# Antibody substitutions against a CdiI immunity protein

The target is a CdiI immunity protein domain-containing protein from Alphaproteobacteria.

Target sequence, possibly a single domain: MKLYRDEHNDPRAEAEGDLAILAAYLESDVQEDKEAAIELLQFLERKHGERIGNAYSITFDDKYVSIEPLHDAEGVQKIGRNIFFQAVEAWIVFISD

Starting antibody Fv, numbered sequentially along each chain: VH: EVQLVESGGGLVQPGGSLRLSCAASGFTINKYYMHWVRQAPGKGLEWVASINPGEGDTYYADSVKGRFTISADTSKNTAYLQMNSLRAEDTAVYYCARGHTDTRISPNSIGYWGQGTLVTVSS VL: DIQMTQSPSSLSASVGDRVTITCRASQSIDLSLAWYQQKPGKAPKLLIYSAFILKSGVPSRFSGSRSGTDFTLTISSLQPEDFATYYCQQAYDSPSTFGQGTKVEIK

Backbone model:
């Protein structure tokens, strides 16, 4: 996953395959909100939780993080817990520093 | 439930050898980093060694490099610390430990610890 | 090697007090900071990892924070079972290193 700031200084993520929906989620529903990103990792640790954002719903269980587009009913994708952890931790560092 | 049980500690003379064992249950060690952390009497914690049993990568503190060897037997779900050329400053309680997450993301964060086994290096 | 400077070395507090322990890393470690609690004769116990994340089963009175390379463990209302020694650990790089510990004693 590649992290950068665009011409408007907004944080962006580029990724392919299984990470594409996660990159989109970070850009749209997390953005600069560090406290929201930390809460996502706390839900991951608990293996339970839900957050409904602007463009996505995200839920947590003992195996996966499920990201579902609110406006595209068939678009739900499951992300491995490890991959999710790495991406969100990198995002927190990126938006904090 | 995750359990780690160390064994193999004891009294040994300087220059001697011991092999510590860490029997793991409640998880498969090939999915987690395994660590040894020691604590000298009245002192703080010191990381000693780590292994990723799935990939075989090993890491050592400078104080033990060349003398200690961490290994794992995934078929026995057991980690080991071979300690050679022991010195008085190696006297400590040795803890077996497991990484908190089931991946290589945070290999040094330690989620689970054994009860410890005492190694005393004395003439 | 990354050095972890922990302060204070000890403190005395009463049940119900707010307790704050700090750790400073000698260089950037991103979020890779863990906090442990250890009672006499027992193995350490993970409280917090990644600077902020409470391990499951750890009481919510424990919290972590970060400002650059300065990290803080806070106990919002000290309980009798919280009298222990606390260690920070950088989990960023090998060799992993611990702070020297903070002993929290009953006043």
């Amino acid at each position: 996953m590649k992290l950068y700031r665009d011409e408007h200084n907004d944080p962006r993520a580029e990724a392919e395959g299984d990470l594409a929906i996660l990159a989109a989620y970070l850009e749209s529903d997390v953005q600069e909100d560090k406290e929201a990103a930390i809460e996502l990792l706390q839900f991951l640790e608990r293996k339970h939780g839900e957050r409904i954002g602007n463009a996505y719903s995200i839920t947590f269980d003992d195996k996966y993080v499920s990201i579902e587009p609110l406006h595209d009913a068939e678009g739900v994708q499951k992300i491995g817990r490890n991959i999710f952890f790495q991406a969100v931790e990198a995002w927190i560092v990126f938006i904090s520093d | 439930e995750v359990q780690l049980v160390e064994s193999g500690g004891g009294l040994v003379q300087p220059g001697g050898s011991l092999r510590l064992s860490c029997a793991a249950s409640g998880f498969t060690i090939n999915k987690y980093y395994m660590h040894w952390v020691r604590q000298a009497p009245g002192k703080g914690l010191e990381w000693v060694a780590s292994i990723n049993p799935g990939e075989g990568d090993t890491y050592y503190a400078d104080s033990v490099k060349g003398r200690f060897t961490i290994s794992a037997d995934t078929s026995k779900n057991t980690a080991y610390l071979q300690m050679n050329s022991l010195r008085a400053e190696d006297t400590a309680v040795y803890y077996c430990a497991r990484g908190h997450t089931d991946t290589r993301i945070s290999p040094n964060s330690i989620g689970y610890w054994g009860q410890g086994t005492l190694v005393t290096v004395s003439s | 090697d990354i050095q972890m400077t922990q302060s204070p070395s000890s403190l005395s507090a009463s049940v119900g007090d707010r307790v704050t322990i700090t750790c400073r890393a000698s260089q950037s470690i991103d979020l890779s900071l863990a906090w442990y609690q250890q009672k006499p004769g027992k193995a350490p116990k993970l409280l917090i990892y990644s600077a902020f994340i409470l391990k499951s089963g750890v009481p919510s009175r424990f919290s972590g924070s970060r400002s650059g390379t300065d990290f803080t463990l806070t106990i919002s209302s000290l309980q009798p079972e919280d009298f222990a020694t606390y260690y920070c650990q950088q989990a960023y790089d090998s060799p992993s290193t611990f702070g020297q510990g903070t002993k929290v004693e009953i006043k």

All structures and effects described here are computed predictions that no experiment has verified.

## Design 1: heavy D102F/S109Y

Problem: In CDR-H3, heavy D102 grazes target N82, and heavy S109 has no steady target contact. What follows if both become aromatic?

Solution: Predicted binding is much weaker, and no reliable pose emerges. The rings may crowd or reshape the loop, though their effects cannot be separated. The starting antibody remains the working design.

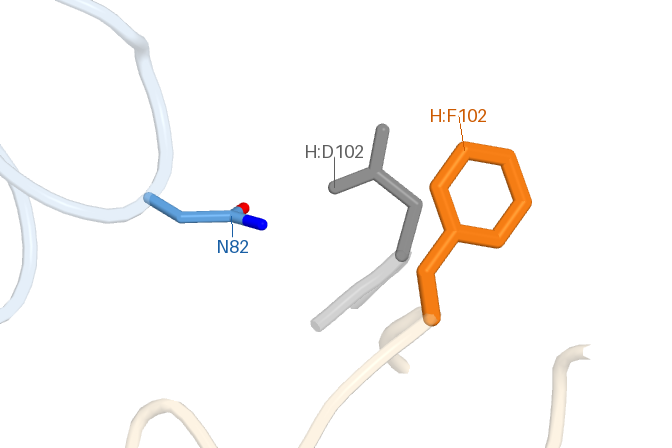
Heavy D102F is shown with target N82, with the old side chain in gray, the new one in orange and target residues in blue. Throughout, dashed lines are the polar contacts of just the one model drawn; the discussion ignores those that don't recur across predictions.

## Design 2: heavy I105T and light S50K

Problem: Heavy I105 rests against target N82 and F85, while light S50 hydrogen-bonds to target E89. How do threonine and lysine fare in their places?

Solution: The pair is computed to be strongly unfavorable, leaving the pose uncertain. Threonine offers less nonpolar surface, and lysine, despite a charge that complements E89, may be too long. Either could be responsible.

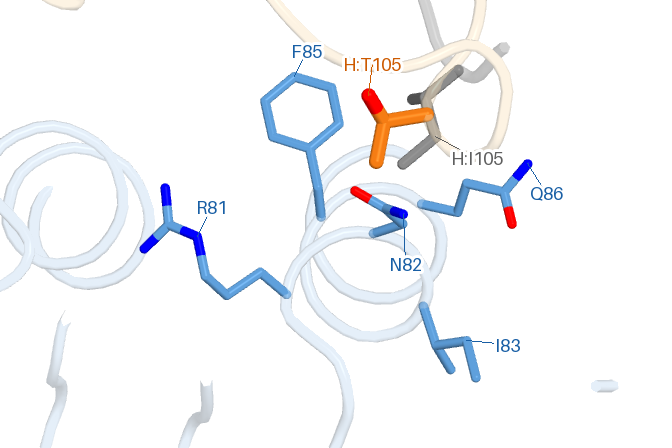
Heavy I105T is overlaid on the earlier pose, beside target R81, N82, I83, F85 and Q86.

## Design 3: light F52V

Problem: Light F52, in CDR-L2, packs against target I38. Can the smaller valine do the same job?

Solution: The substitution is predicted to impair binding greatly. Valine still reaches I38, but the pose shifts and light I53 loses target Q42. The ring's bulk probably helps seat the loop.

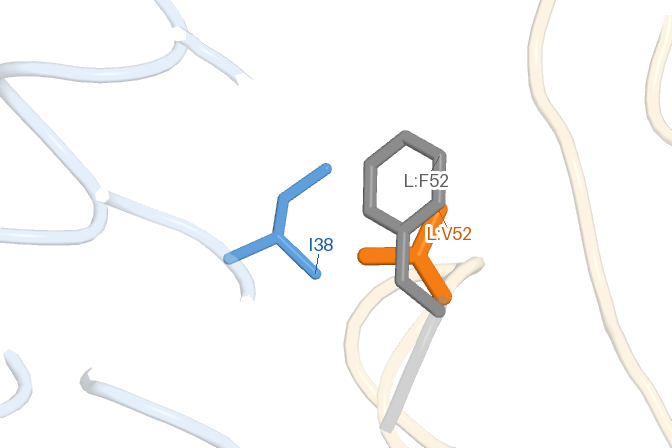
Light F52V is shown next to target I38.

## Design 4: light K55F

Problem: Light K55 only brushes target E45. What does a phenylalanine do here?

Solution: Predicted binding is far weaker, with no dependable pose. So slight a contact explains little, but lysine may supply useful positive charge near E45 or support the shape of CDR-L2.

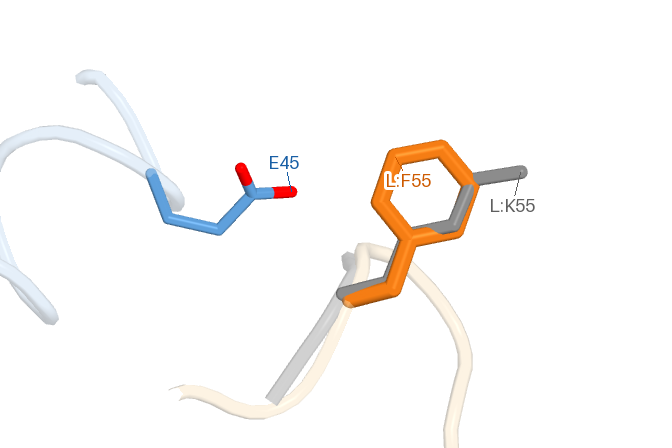
Light K55F is overlaid on the earlier pose, near target E45.

## Design 5: heavy H100P

Problem: Heavy H100 forms a hydrogen bond with target E45. What is the effect of proline?

Solution: The change is computed to be highly unfavorable, and the antibody cannot be placed with confidence. Proline has no hydrogen-bond donor and constrains the backbone, so it may both remove the link to E45 and distort CDR-H3.

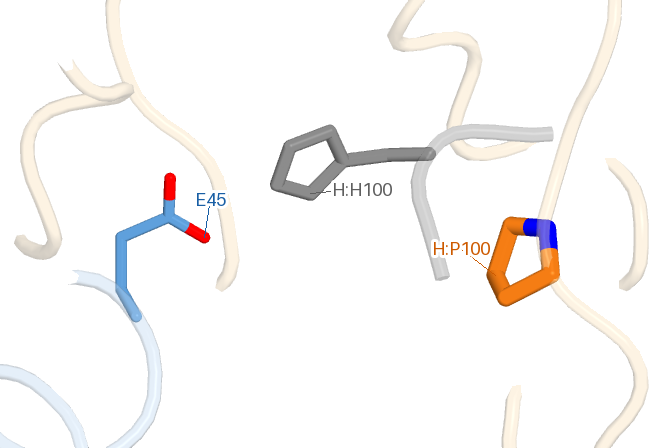
Heavy H100P is overlaid on the earlier pose, with target E45.

## Design 6: light I53V

Problem: Light I53 lies against target L41, Q42 and E45. Does shortening it by one carbon matter?

Solution: Predicted binding is essentially unchanged. Valine touches the same residues, suggesting that either branched, nonpolar side chain fits this stretch of helix. The working design keeps isoleucine.

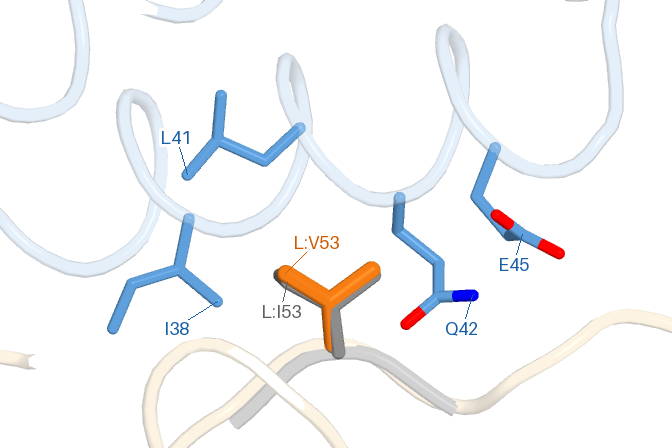
Light I53V is shown among target I38, L41, Q42 and E45.

## Design 7: light S56R

Problem: Light S56 hydrogen-bonds to both the side chain and the backbone of target E45. How does arginine compare?

Solution: The substitution is computed to be roughly neutral. Arginine keeps the bond made by its own backbone and packs against E45, but gives up serine's other bonds and brings positive charge near target K47. Gains and losses plausibly cancel, and serine stays.

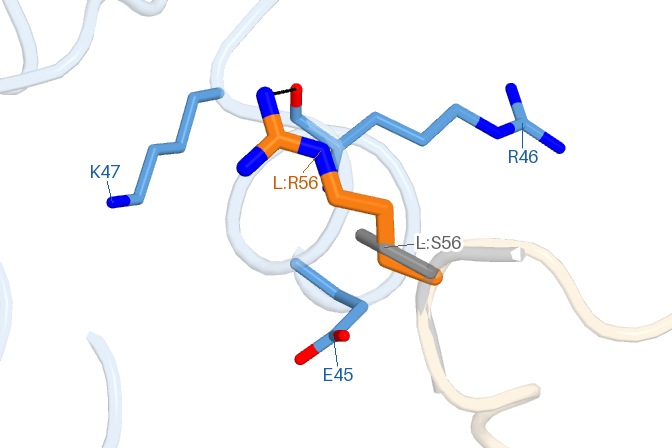
Light S56R is shown with target E45, R46 and K47.

## Design 8: heavy I105F

Problem: Heavy I105 contacts target N82 and F85. What happens when it becomes phenylalanine?

Solution: This substitution is predicted to improve binding. The ring retains both neighbors and also reaches target R81, probably covering the helix surface more fully. Heavy I105F enters the working design.

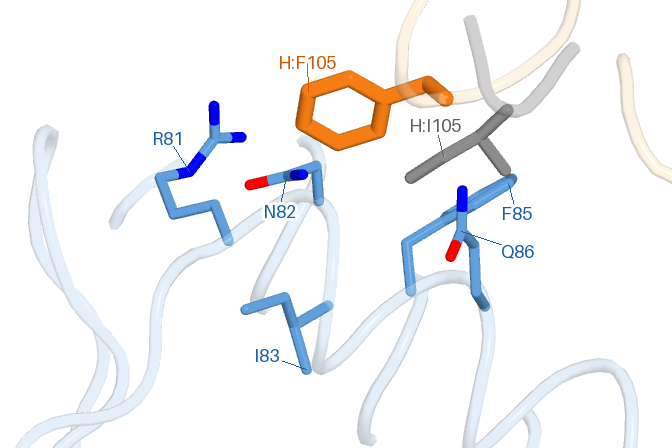
Heavy I105F is shown against target R81, N82, I83, F85 and Q86.

## Design 9: light S50H/S56I

Problem: Light S50 and S56 hydrogen-bond to target E89 and E45, respectively. Can histidine and isoleucine replace them?

Solution: Predicted binding is much weaker, and no trustworthy pose is found. Histidine may be too bulky beside E89, and isoleucine has no hydroxyl to offer E45. Since arginine is tolerated at light 56, the missing hydroxyl alone is a doubtful explanation.

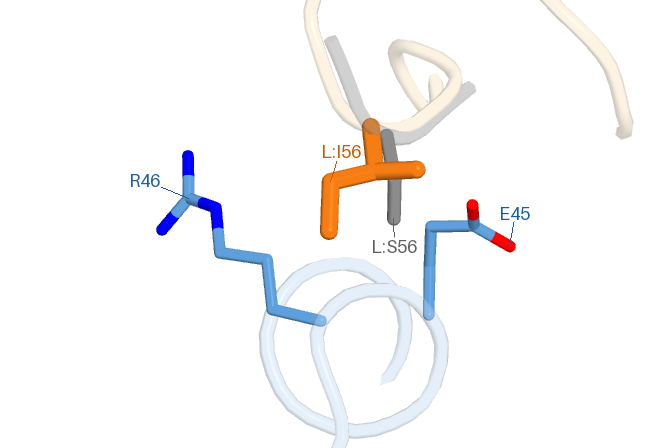
Light S56I is overlaid on the earlier pose, beside target E45 and R46.

## Design 10: heavy F105I and light L54I

Problem: Heavy F105 packs against target R81, N82 and F85, and the backbone of light L54 hydrogen-bonds to target Q42. What if both become isoleucine?

Solution: Together they are computed to be unfavorable. The Q42 bond survives, but heavy 105 loses R81 and light S56 loses part of its bonding to target E45. Undoing design 8 likely accounts for some of the cost, while the share due to light L54I is unclear.

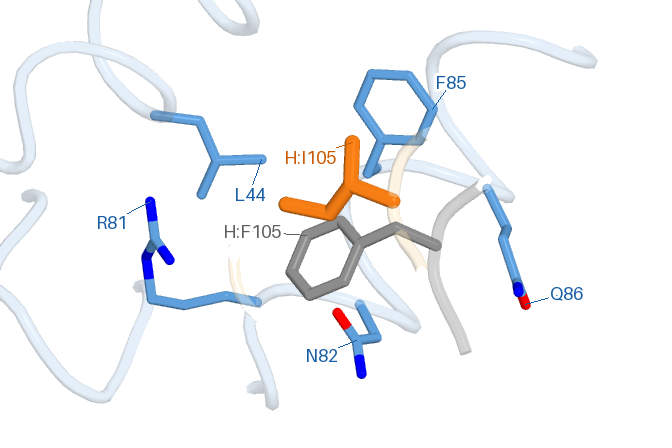
Heavy F105I is shown with target L44, R81, N82, F85 and Q86.

## Design 11: heavy F105P

Problem: The ring of heavy F105 covers target R81, N82 and F85. How does proline's ring serve there?

Solution: Proline is predicted to impair binding. It makes no steady target contact, neighboring heavy R104 loses its packing on target N82 and its backbone bond to Q86, and light L31 loses target E89. The short, rigid residue seems to disturb the interface beyond its own position.

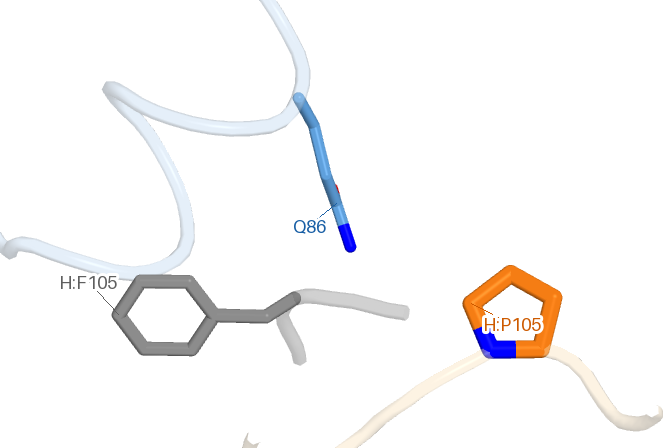
Heavy F105P is shown near target Q86, with the old binder overlaid on the new pose.

## Design 12: light F52Y/L54M

Problem: Light F52 touches target I38, and light L54 bonds to target Q42 through its backbone. What do tyrosine and methionine bring?

Solution: Predicted binding is far weaker. The pose moves: tyrosine hydrogen-bonds to target M1 and D18 and packs against D18 and L19, while methionine meets target K2. Heavy R104 loses target N82 and Q86, and light S56 loses its bond to the backbone of target E45. The new contacts apparently cannot replace the old, though neither substitution can be singled out.

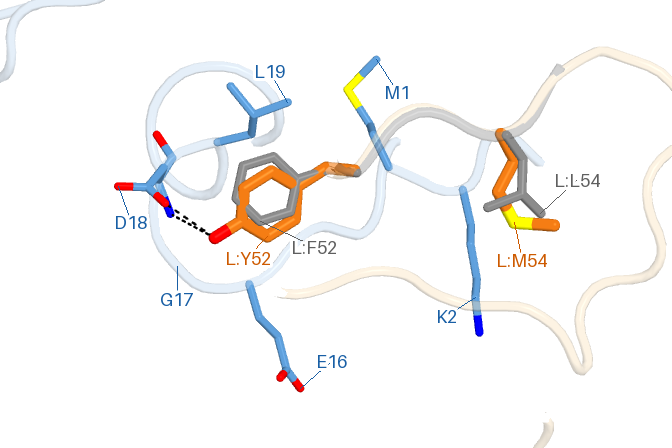
Light F52Y/L54M is shown with target M1, K2, E16, G17, D18 and L19, with the old binder overlaid on the new pose.

## Design 13: light F52L

Problem: Light F52 leans on target I38. Is leucine, larger than valine but not aromatic, enough?

Solution: Leucine is computed to be strongly unfavorable. It keeps I38, and light S56 gains packing on target E45, but light I53 loses target Q42 and heavy F105 loses target R81. The echo of design 3 suggests that the flat ring helps position the surrounding contacts.

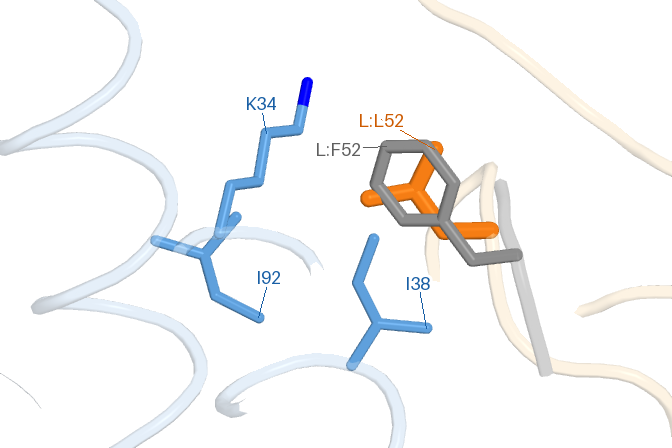
Light F52L is shown with target K34, I38 and I92.

## Design 14: heavy G54E/T101N

Problem: Neither heavy G54 in CDR-H2 nor heavy T101 in CDR-H3 steadily touches the target. What comes of glutamate and asparagine at these positions?

Solution: Predicted binding is much stronger. Neither new residue makes steady contact, but heavy P107 now packs against target E89, while heavy R104 gives up its backbone bond to target Q86. An indirect effect on loop shape is possible, although the contacts do not explain so large a gain or assign it to either substitution. Both join heavy I105F in the working design.

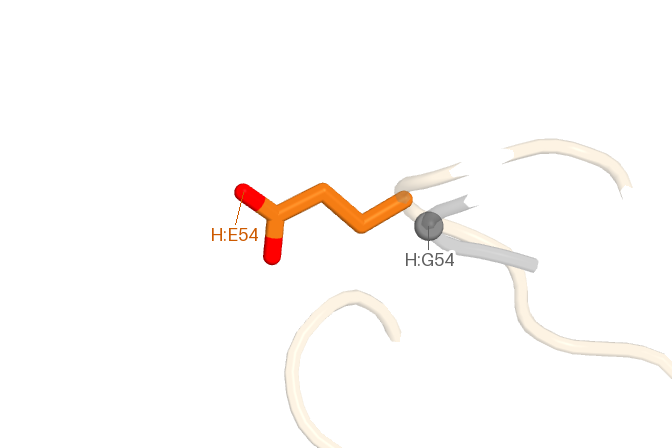
Heavy G54E is shown, with no target residue close enough to draw.

## Design 15: light Y49R/S56N

Problem: Light Y49, a framework residue, packs against target E45 and F85 and hydrogen-bonds to E45, as does light S56. How do arginine and asparagine perform?

Solution: The pair is predicted to impair binding severely. Arginine forms a salt bridge with E45 but lacks tyrosine's packing, and asparagine keeps only the bond from its backbone. Light F52 loses a contact with target K34, while heavy R104 regains its bond to target Q86. The salt bridge seemingly cannot offset the combined losses.

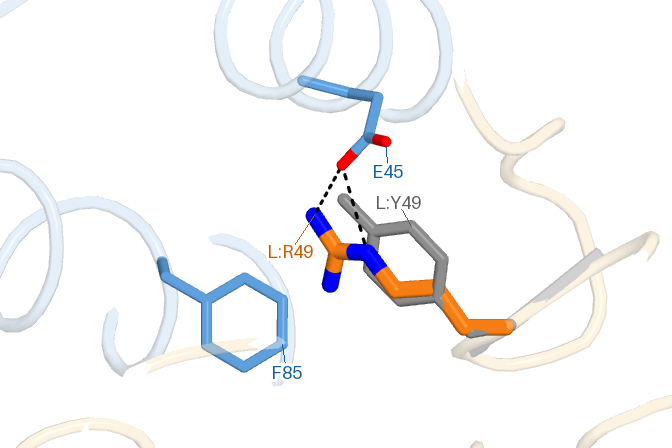
Light Y49R is shown with target E45 and F85.

## Design 16: heavy R104Q

Problem: Heavy R104 lies against target N82. What happens with the shorter, uncharged glutamine?

Solution: Predicted binding is far weaker. Glutamine keeps that packing and even adds hydrogen bonds to N82 and, through its backbone, to target Q86, but heavy P107 loses target E89. This reverses the contact changes of design 14, hinting that the loop arrangement with P107 on E89 matters more than added hydrogen bonds. The lost charge may also contribute.

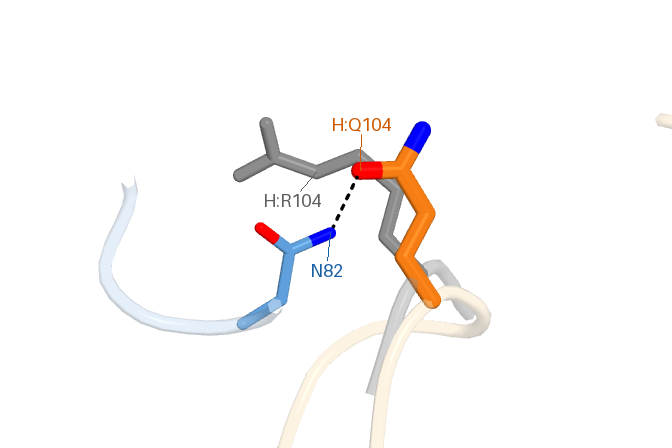
Heavy R104Q is shown beside target N82.

## Design 17: heavy F105I and light I53T

Problem: Heavy F105 contacts target R81, N82 and F85, and light I53 contacts target L41, Q42 and E45. What results from isoleucine and threonine, respectively?

Solution: The combination is computed to be highly unfavorable and yields no credible pose. Isoleucine is already the poorer choice at heavy 105. Threonine resembles the tolerated valine in shape, so its hydroxyl near L41 may add to the cost, but it is not tested alone.

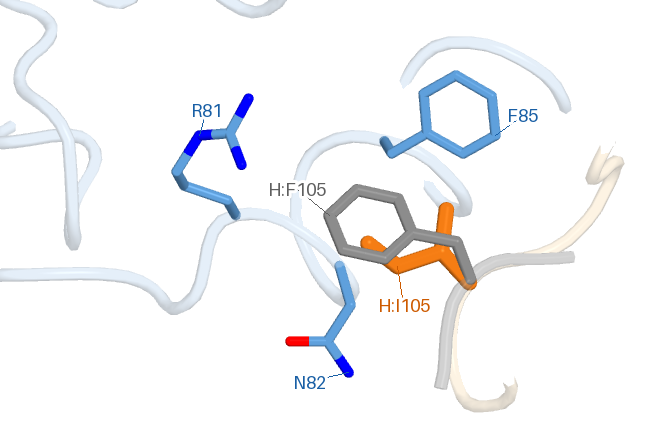
Heavy F105I is overlaid on the earlier pose, with target R81, N82 and F85.

## Design 18: heavy F105Y

Problem: Heavy F105 sits on target R81, N82 and F85. Does adding a hydroxyl to its ring make a difference?

Solution: Tyrosine is predicted to impair binding. It touches the same residues, so the contacts leave the loss unexplained. Its hydroxyl may be partly buried without a partner.

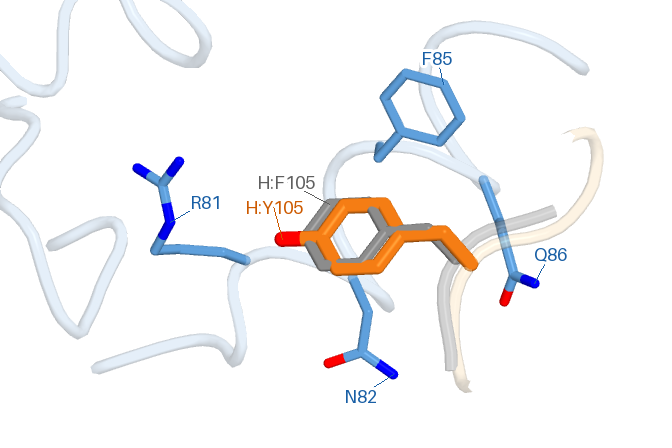
Heavy F105Y is shown against target R81, N82, F85 and Q86.

## What this target wants from a binder

The best overall is design 14, which carries heavy G54E/T101N/I105F and an unchanged light chain. Its modelled interface is confident, and its predicted binding is much stronger than the starting antibody's.

Final sequence: VH: EVQLVESGGGLVQPGGSLRLSCAASGFTINKYYMHWVRQAPGKGLEWVASINPEEGDTYYADSVKGRFTISADTSKNTAYLQMNSLRAEDTAVYYCARGHNDTRFSPNSIGYWGQGTLVTVSS VL: DIQMTQSPSSLSASVGDRVTITCRASQSIDLSLAWYQQKPGKAPKLLIYSAFILKSGVPSRFSGSRSGTDFTLTISSLQPEDFATYYCQQAYDSPSTFGQGTKVEIK

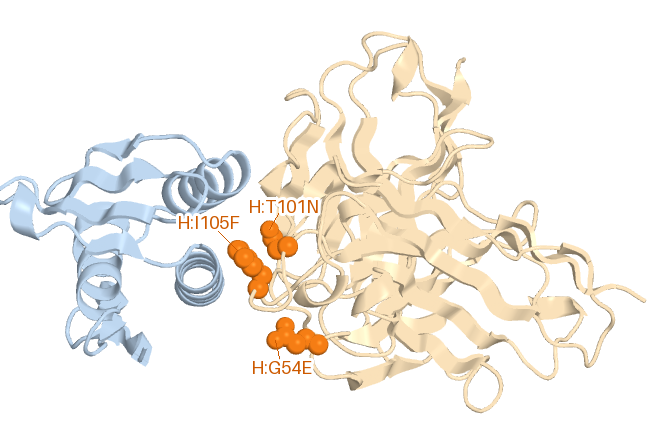
The whole final complex is shown with the target in pale blue, the binder in pale orange and side chains that differ from the start as orange spheres.

Along the helical surface from target K34 to E45, the predictions favor phenylalanine at light 52, against K34 and I38, and isoleucine or valine at light 53, against L41 and Q42. Target E45 is a polar hub, met by heavy H100, light Y49 and light S56. Arginine is tolerated at light 56 without a gain.

From target R81 to V93, the predictions favor phenylalanine at heavy 105 over isoleucine, proline or tyrosine, and arginine over glutamine at heavy 104. Heavy P107 packs against target F85 and E89, light S50 offers E89 a small hydrogen-bond donor, and light L31 covers target E89, I92 and V93. Heavy E54 and N101 are favored as a pair despite making no steady contact.

The predictions argue against aliphatic replacements for light F52, proline at heavy 100, phenylalanine at light 55 and paired aromatics at heavy 102 and 109. Overall, they favor preserving close packing and the bonds around target E45 over trading these for new polar contacts.